Swaps in a nanobody against a gammaproteobacterial transposase

The target is "Transposase and inactivated derivative" from Gammaproteobacteria, possibly a single domain of it: MDNFKNTDFNALARSQTSIQMKMRLLALAHFQDGKSRTQISQFLKVSRTSVNKWVHVYLTEGLAGLQEKPRTGSTHIY

The starting nanobody, numbered sequentially like the target and not by an antibody scheme: QVQLAETGGGLVQPGGARTLSCAASESSVSKYVMGWYRQAPGKPRELVAEIYRSGDLDYGDSLKGRFTISRDNAANTVNLQMNNLAPEDTALYYCNAIPVRRYYIQPYWGQGTQVTVSS

Modelled complex:
């Protein structure tokens, strides 16, 4: 039901092999610490549009929504 | 846990203005990252504006300048001022509260208030 409880995004990011998944999880770790989306984009050197998308998807779909969408291949969060 | 109720929606003419209000109960707005999201028919929900506990603000792409978020701790509300409204702004607008700390992101959502901009 509710899968938002006590998620350690830093630990999840360390366990990922995909750089895209690591960045998404690190963005959420910063958001969880109260950093603004603008601060996150500056720290991680990614677009604010990407940060907005990742945060939004997490807030609506949880971890499952963060999975990399197929374009040339697919990756899963383990 | 916090309960959220949005007000201020309705029908607006293009170029018009409207202020939405989100009243919180059971908890203080100061404990959360507070925000407004919107969802138009057939589109994903998108960020409109967000105010952090620090007072820092973020806005959805292209909305800064037209939309302004503010927090009133005494009234325990978060408000969204919308100016120069266009039909593209027609959507269901949701208030959102996210606790900070304890490695925990659990969003609380209001029921939403409809804003309709008709020409």
């Amino acid at each position: 039901m509710d899968n938002f409880k006590n998620t350690d995004f830093n630990a999840l990011a360390r366990s990922q092999t995909s750089i895209q998944m690591k960045m998404r999880l690190l963005a959420l770790a910063h958001f969880q610490d109260g950093k603004s989306r603008t601060q996150i984009s500056q720290f991680l050197k990614v677009s604010r549009t990407s940060v907005n998308k990742w945060v939004h998807v997490y807030l609506t779909e949880g971890l499952a929504g963060l999975q990399e969408k197929p374009r040339t291949g697919s990756t899963h969060i383990y | 846990q916090v309960q959220l109720a949005e007000t201020g929606g309705g029908l607006v003419q293009p170029g018009g203005a409207r202020t939405l209000s989100c009243a919180a109960s059971e908890s203080s707005v100061s404990k959360y990252v507070m925000g407004w999201y919107r969802q138009a028919p057939g589109k994903p929900r998108e960020l409109v504006a967000e105010i952090y506990r620090s007072g820092d603000l973020d806005y959805g792409d292209s909305l800064k300048g037209r939309f302004t978020i503010s927090r009133d701790n005494a009234a325990n509300t978060v408000n969204l001022q919308m100016n120069n409204l266009a039909p593209e702004d027609t959507a269901l607008y949701y208030c959102n509260a996210i606790p900070v700390r304890r490695y925990y992101i659990q969003p609380y959502w209001g029921q939403g208030t409809q804003v309709t901009v008709s020409s």

Nothing here is measured in the lab, as both the structures and the effect of each swap are computer predictions.

The Y103H mutant scores level with the starting design, which remains the current lead. In the binder's CDR3 loop, Y103 hydrogen bonds through its backbone to target Q32 and the backbone of target T7. Histidine keeps both bonds and rests against target N6, T7 and D8. Main-chain bonds need no particular side chain, which probably explains the tolerance.

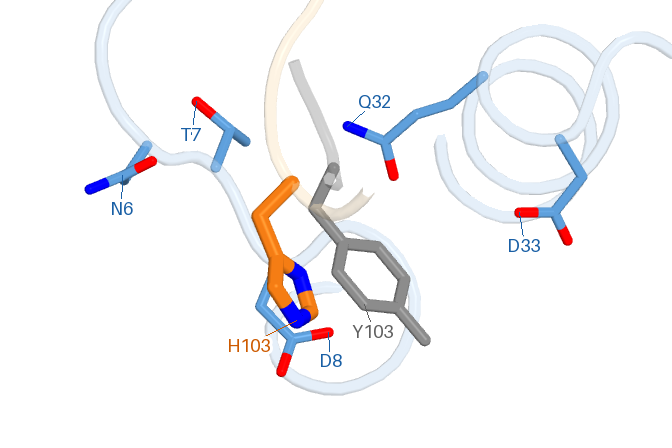
Y103H near target N6, T7, D8 and Q32, with the old side chain gray, the new one orange and target residues blue. Throughout, dashed lines are the polar contacts of just the one model drawn; the description keeps to bonds found in a majority of the models.

Y103G/Y104T leaves predicted binding about the same. The backbone bonds at binder position 103 disappear, as does the packing of Y104 against target K5, and both smaller residues only graze the target. Elsewhere, binder D56 gains a hydrogen bond to target Q39. Neither tyrosine ring seems essential.

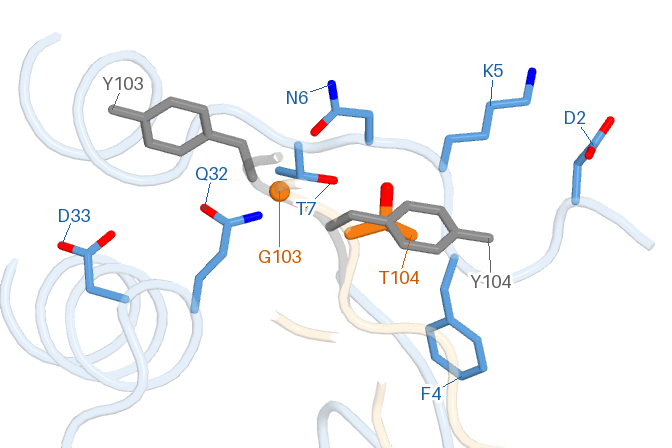
Y103G/Y104T beside target F4, K5, N6, T7 and Q32.

Y52L/P107F comes out behind in the prediction. In the lead, CDR2 residue Y52 lies against target F31, K35 and S36 and hydrogen bonds to the backbone of target R37, while binder P107 touches target F4 and L59. Leucine lacks tyrosine's ring and hydroxyl, and phenylalanine needs more room than proline. The mutant cannot be placed reliably, and either swap could be responsible.

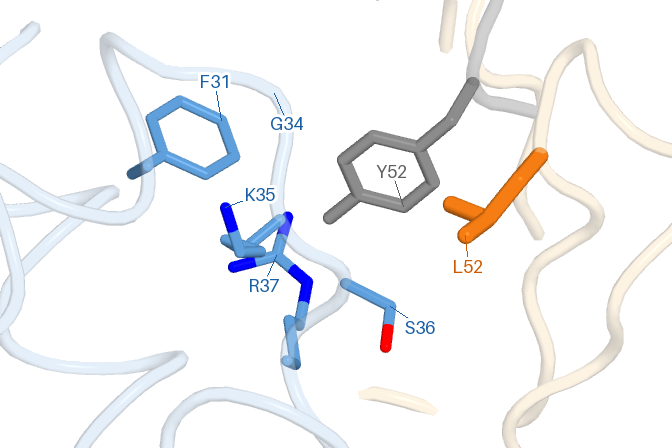
Y52L with target F31, K35, S36 and R37.

I98F/Q106L is predicted to impair binding. Both positions are in CDR3, where I98 contacts target F31 and L59 and Q106 hydrogen bonds to target D2. A phenyl ring may crowd that hydrophobic patch, and a leucine side chain cannot make the bond. With no dependable model of this complex, both explanations are tentative.

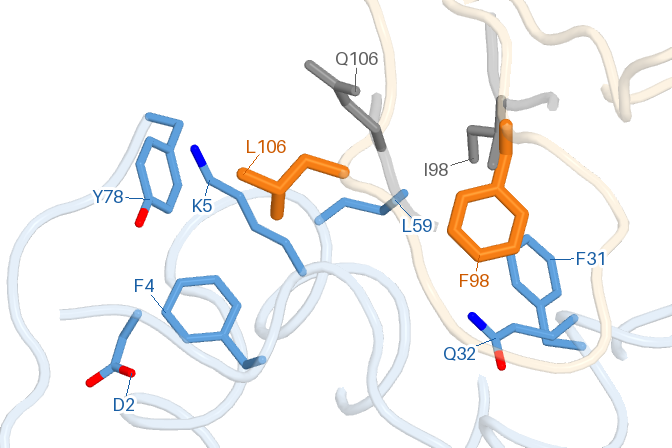
I98F/Q106L among target D2, F4, F31 and L59.

Y104I/Q106R scores above the starting design and becomes the current lead. Where glutamine offers target D2 a hydrogen bond, arginine forms a salt bridge, and it also lies along target F4 and bonds to its backbone. Binder position 104 gives up its packing with target K5, while neighboring I105 gains contact with target L28. A long, positive side chain facing an acidic one is a plausible source of the gain, though neither swap is tested alone.

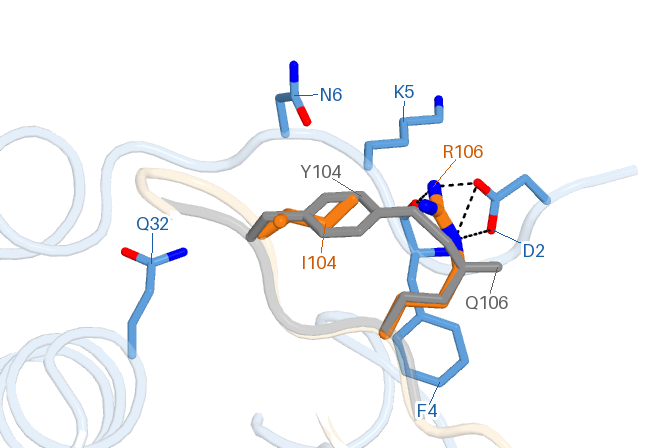
Y104I/Q106R next to target D2, F4, K5, N6 and Q32.

With P107R, the design falls far behind the new lead in the prediction. The binder's proline sits against target F4 and L59 and restricts the backbone near the end of CDR3. Arginine would bring charge and flexibility to this hydrophobic spot, which may be why no convincing complex emerges.

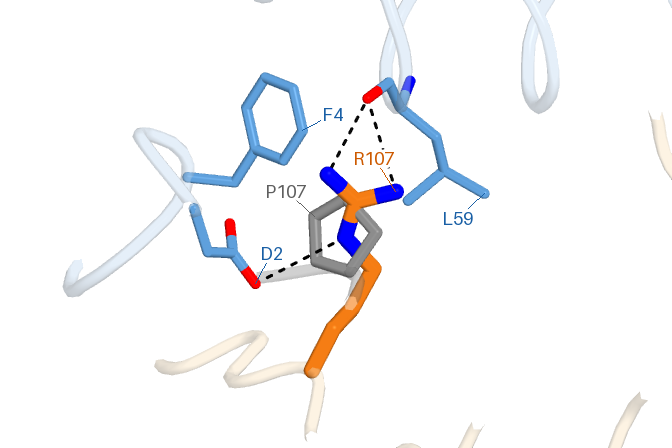
P107R near target D2, F4 and L59.

D58P is predicted to impair binding severely. In CDR2, D58 forms a salt bridge with target R48 and hydrogen bonds to the target's T38 side chain and the backbone of R37 and T38. Proline has no carboxylate to sustain this network and may also distort the binder's strand. The mutant's position on the target is uncertain.

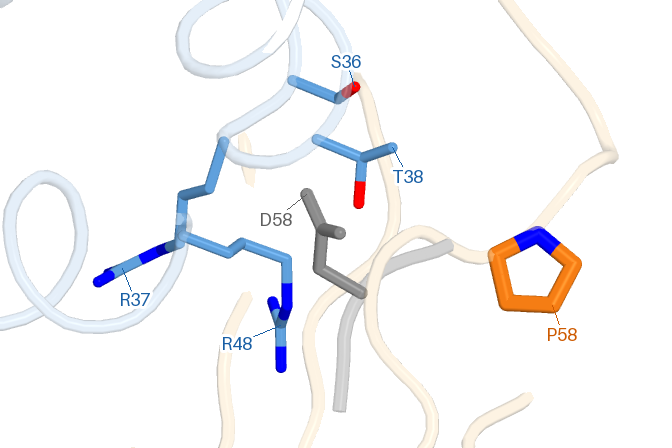
D58P laid onto the earlier design's pose, with target R37, T38 and R48.

S28T/I105L comes out ahead in the prediction, and both swaps are carried forward. Position 28, in CDR1, has no stable target contact before or after. Binder L105 keeps isoleucine's contacts with target F9, F31, Q32 and Y58 but not L28, and binder W109 now reaches target L59. Leucine's different branching may suit this largely aromatic patch, but the contacts do not settle which swap helps.

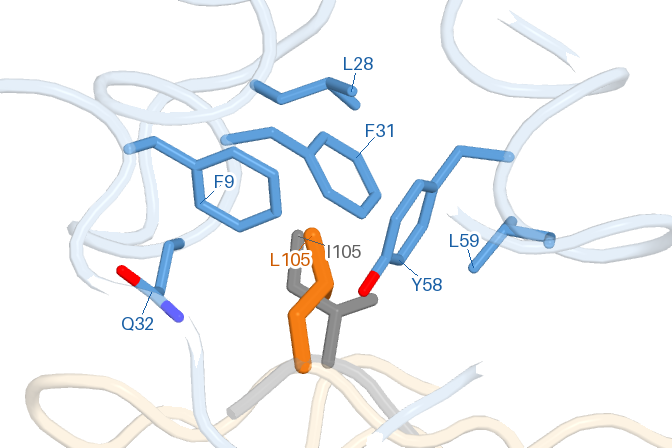
I105L among target F9, L28, F31, Q32 and Y58.

E50I/Y59H scores far below the current lead. In CDR2, E50 pairs with the positive charge of target R37 and touches target F31, while binder Y59 bonds through its backbone to target R48. Histidine could in principle keep a backbone bond, whereas isoleucine cannot form a salt bridge. That makes E50I the likelier cause, although the swaps are not separated and the modelled complex is unreliable.

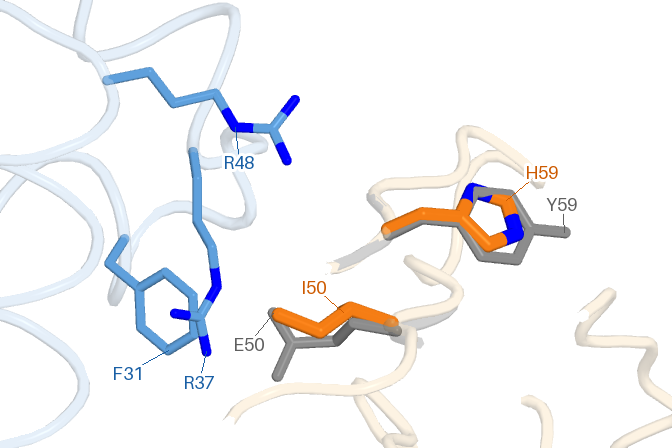
E50I/Y59H laid onto the earlier design's pose, with target F31, R37 and R48.

Y103F makes no clear difference to predicted binding, and the lead stays. Like tyrosine, phenylalanine rests on target T7 and D8 and keeps the backbone bonds to target T7 and Q32. The hydroxyl appears dispensable, in keeping with the earlier histidine mutant.

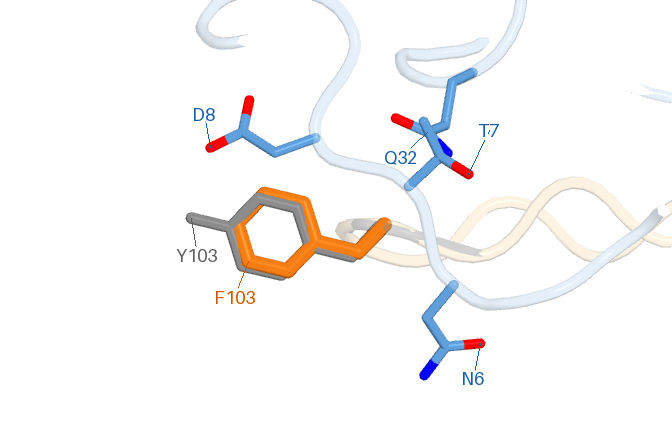
Y103F beside target N6, T7, D8 and Q32.

The reversion L105I scores about even with the current lead and is not adopted. Either side chain contacts target F9, F31, Q32 and Y58. Binder V100 picks up target F31 and Q32, while binder W109 leaves target L59. Since T28 is still present, this suggests that leucine alone does not account for the gain from S28T/I105L.

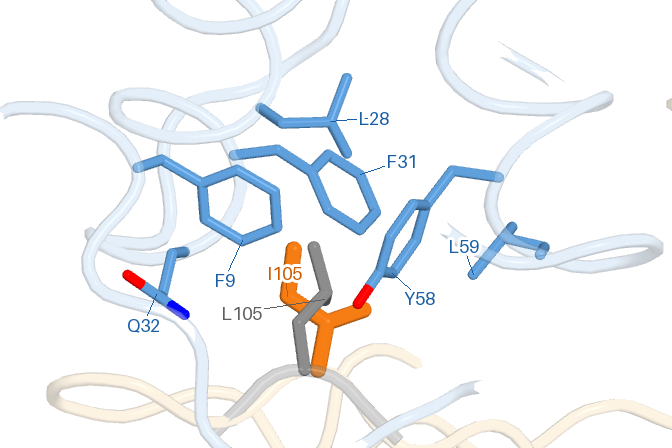
L105I with target F9, L28, F31, Q32 and Y58.

D58T comes out far behind in the prediction. Threonine can hydrogen bond, but it is neutral and branched, so it cannot replace the salt bridge to target R48 and may fit poorly against target R37 and T38. No trustworthy placement is found. Together with D58P, this points to a need for aspartate's charge and shape.

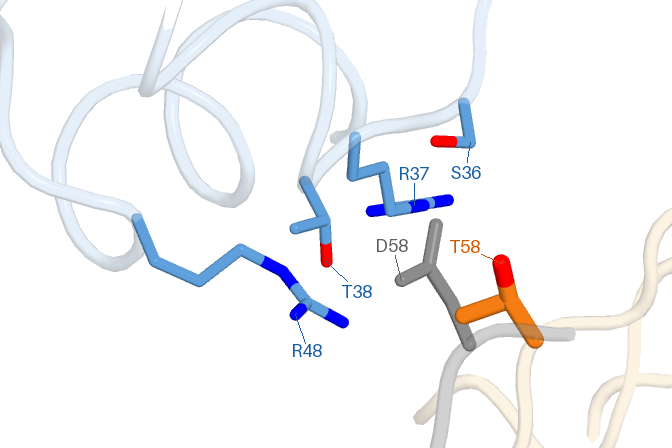
D58T near target S36, R37, T38 and R48.

V33T is predicted to improve binding greatly and joins the lead. This CDR1 valine only brushes target F31, and threonine, similar in size but polar, only brushes target F31 and G34. The new packing is in CDR3, where V100 meets target D33 and G34 and L105 reaches target L28, while binder W109 loses target L59. The hydroxyl may help seat that loop, but the direct contacts do not explain so large an effect.

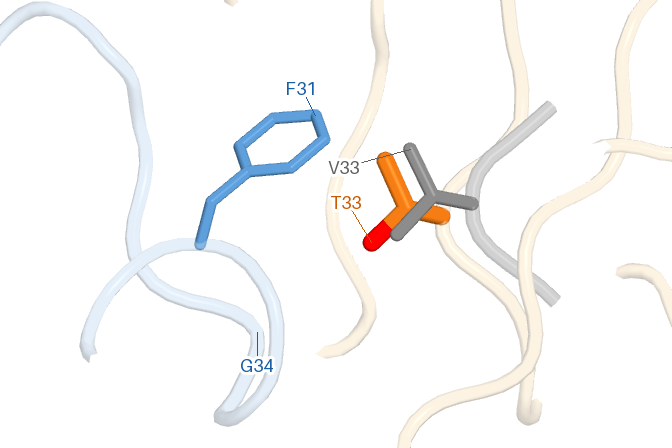
V33T next to target F31 and G34.

Y52K/R102K scores far below this new lead. Binder R102, in CDR3, has no lasting target contact, and lysine preserves its charge. Suspicion therefore falls on Y52K, which removes the ring lying against target F31, K35 and S36 and puts a positive charge near target K35 and R37. This remains an inference, since the swaps come together and yield no reliable complex.

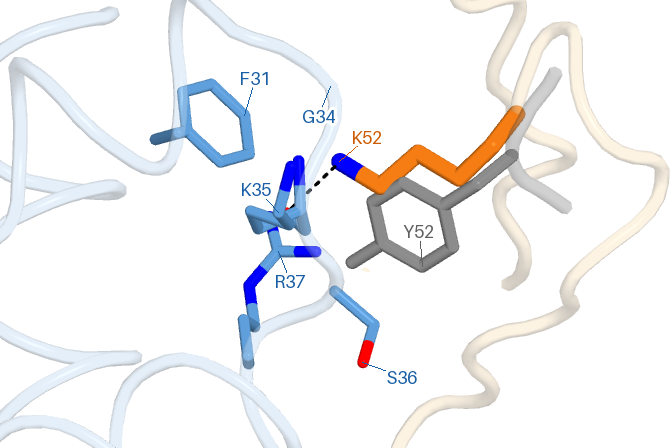
Y52K with target F31, K35, S36 and R37.

For Y59W/L105H, the prediction is impaired binding. Binder W59 retains the backbone bond to target R48. H105, however, loses leucine's packing with target F9, L28, F31, Q32 and Y58 and makes just a backbone bond to Q32. Binder Y103 also loses its backbone bonds, and R106 its salt bridge. A polar ring probably suits the hydrophobic patch poorly and shifts the surrounding loop.

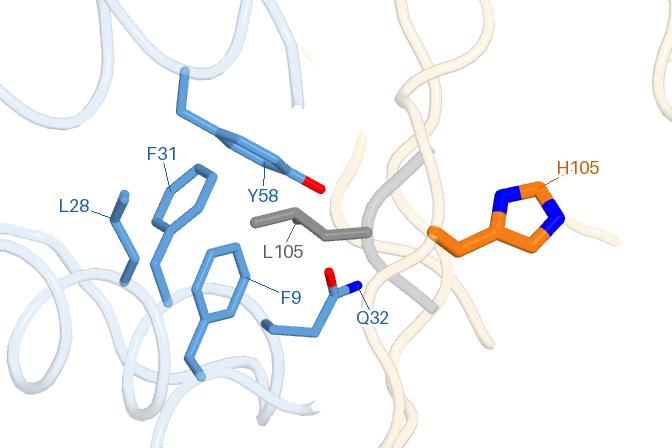
L105H among target F9, L28, F31, Q32 and Y58.

Y103N/R106L lands far behind the current lead in the prediction. Binder N103 reproduces tyrosine's contacts with target T7, D8 and Q32. Binder L106 still touches target F4 but loses the bond to its backbone and the salt bridge to target D2. Given how tolerant position 103 is in earlier mutants, the missing arginine is the more probable cause.

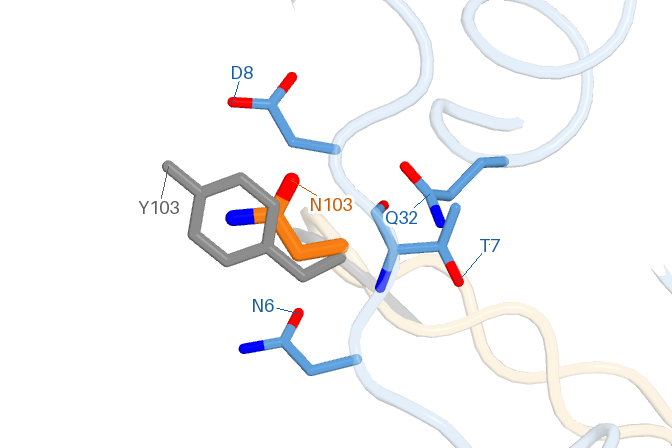
Y103N beside target N6, T7, D8 and Q32.

P99L/R106Y scores below the current lead. In CDR3, P99 only skims target Q32, and leucine there makes no consistent contact. Tyrosine at 106 keeps the packing against target F4 but neither of arginine's polar links, and binder L105 loses target L28. This again suggests that covering F4 is not enough, though P99L may contribute.

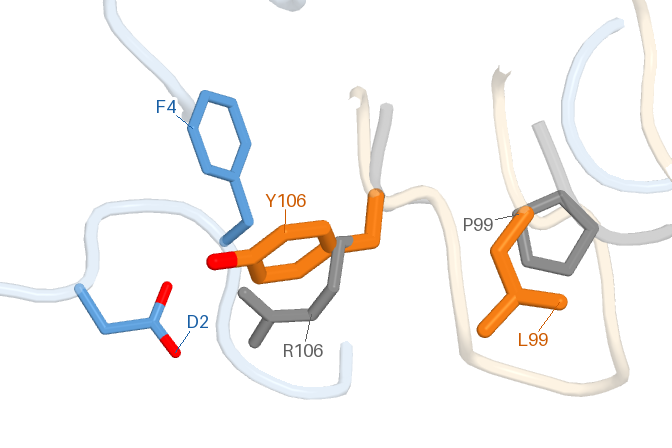
P99L/R106Y with target D2 and F4.

L105I, now made in the lead that carries T33, is predicted to impair binding. Both isomers touch target F9, L28, F31, Q32 and Y58, so the contacts do not explain the drop. The same swap is neutral before V33T, which suggests that the preferred side-chain shape depends on the rest of the binder.

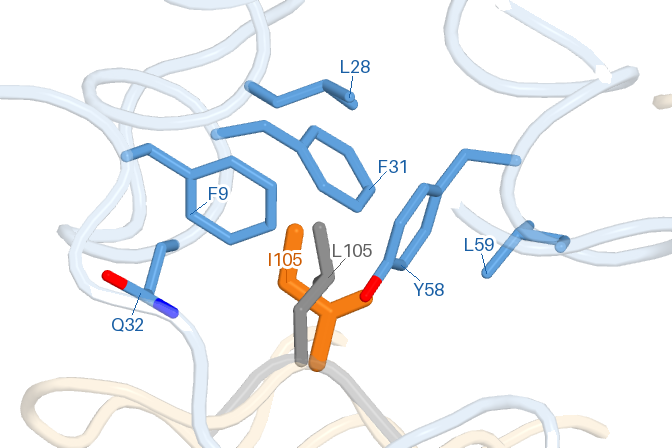
L105I near target F9, L28, F31, Q32 and Y58.

P99A comes out ahead in the prediction and becomes the current lead. Proline's light touch on target Q32 goes, and alanine has no steady contact of its own. Binder V100 moves from target D33 and G34 to Q32, and the backbone of binder I104 gains a bond to that same glutamine. Freeing the backbone may let CDR3 settle differently. P99L also removes the proline, but its bulk or the accompanying R106Y could mask any benefit.

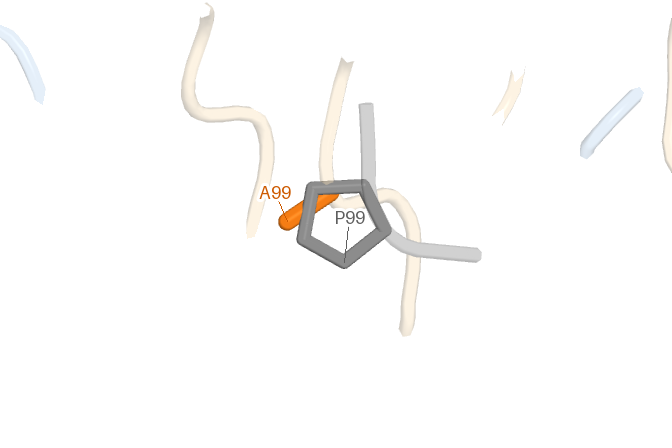
P99A, with no target residue close enough to be drawn.

The best design overall is S28T/V33T/P99A/Y104I/I105L/Q106R, which scores far above the start and has a confidently predicted interface: QVQLAETGGGLVQPGGARTLSCAASESTVSKYTMGWYRQAPGKPRELVAEIYRSGDLDYGDSLKGRFTISRDNAANTVNLQMNNLAPEDTALYYCNAIAVRRYILRPYWGQGTQVTVSS

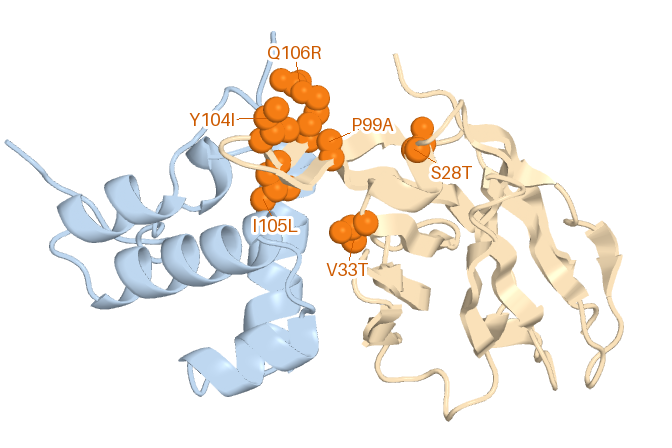
The whole final complex, with the target pale blue, the binder pale orange and side chains that differ from the start as orange spheres.

Against this target, the predictions favor an acidic CDR2 facing the target's arginines, with binder E50 opposite R37 and binder D58 opposite R48 and T38. The case for D58 is firmest, because it rests on single swaps. They also favor keeping binder Y52, whose ring lies against target F31, K35 and S36. In CDR3, they favor compact hydrophobic side chains: I98 and P107 around target L59, and L105 against target F9, L28, F31 and Y58. Beside these, arginine at binder position 106 supplies both a charge for target D2 and packing for target F4.

Binder positions with little direct contact matter too, with threonine favored at 33 and alanine at 99, while position 103 accepts several side chains. The predictions argue against removing the CDR2 acids, replacing Y52, putting polar or charged groups at 105 or 107, and trading R106 for an uncharged residue, although several of these warnings come only from paired swaps.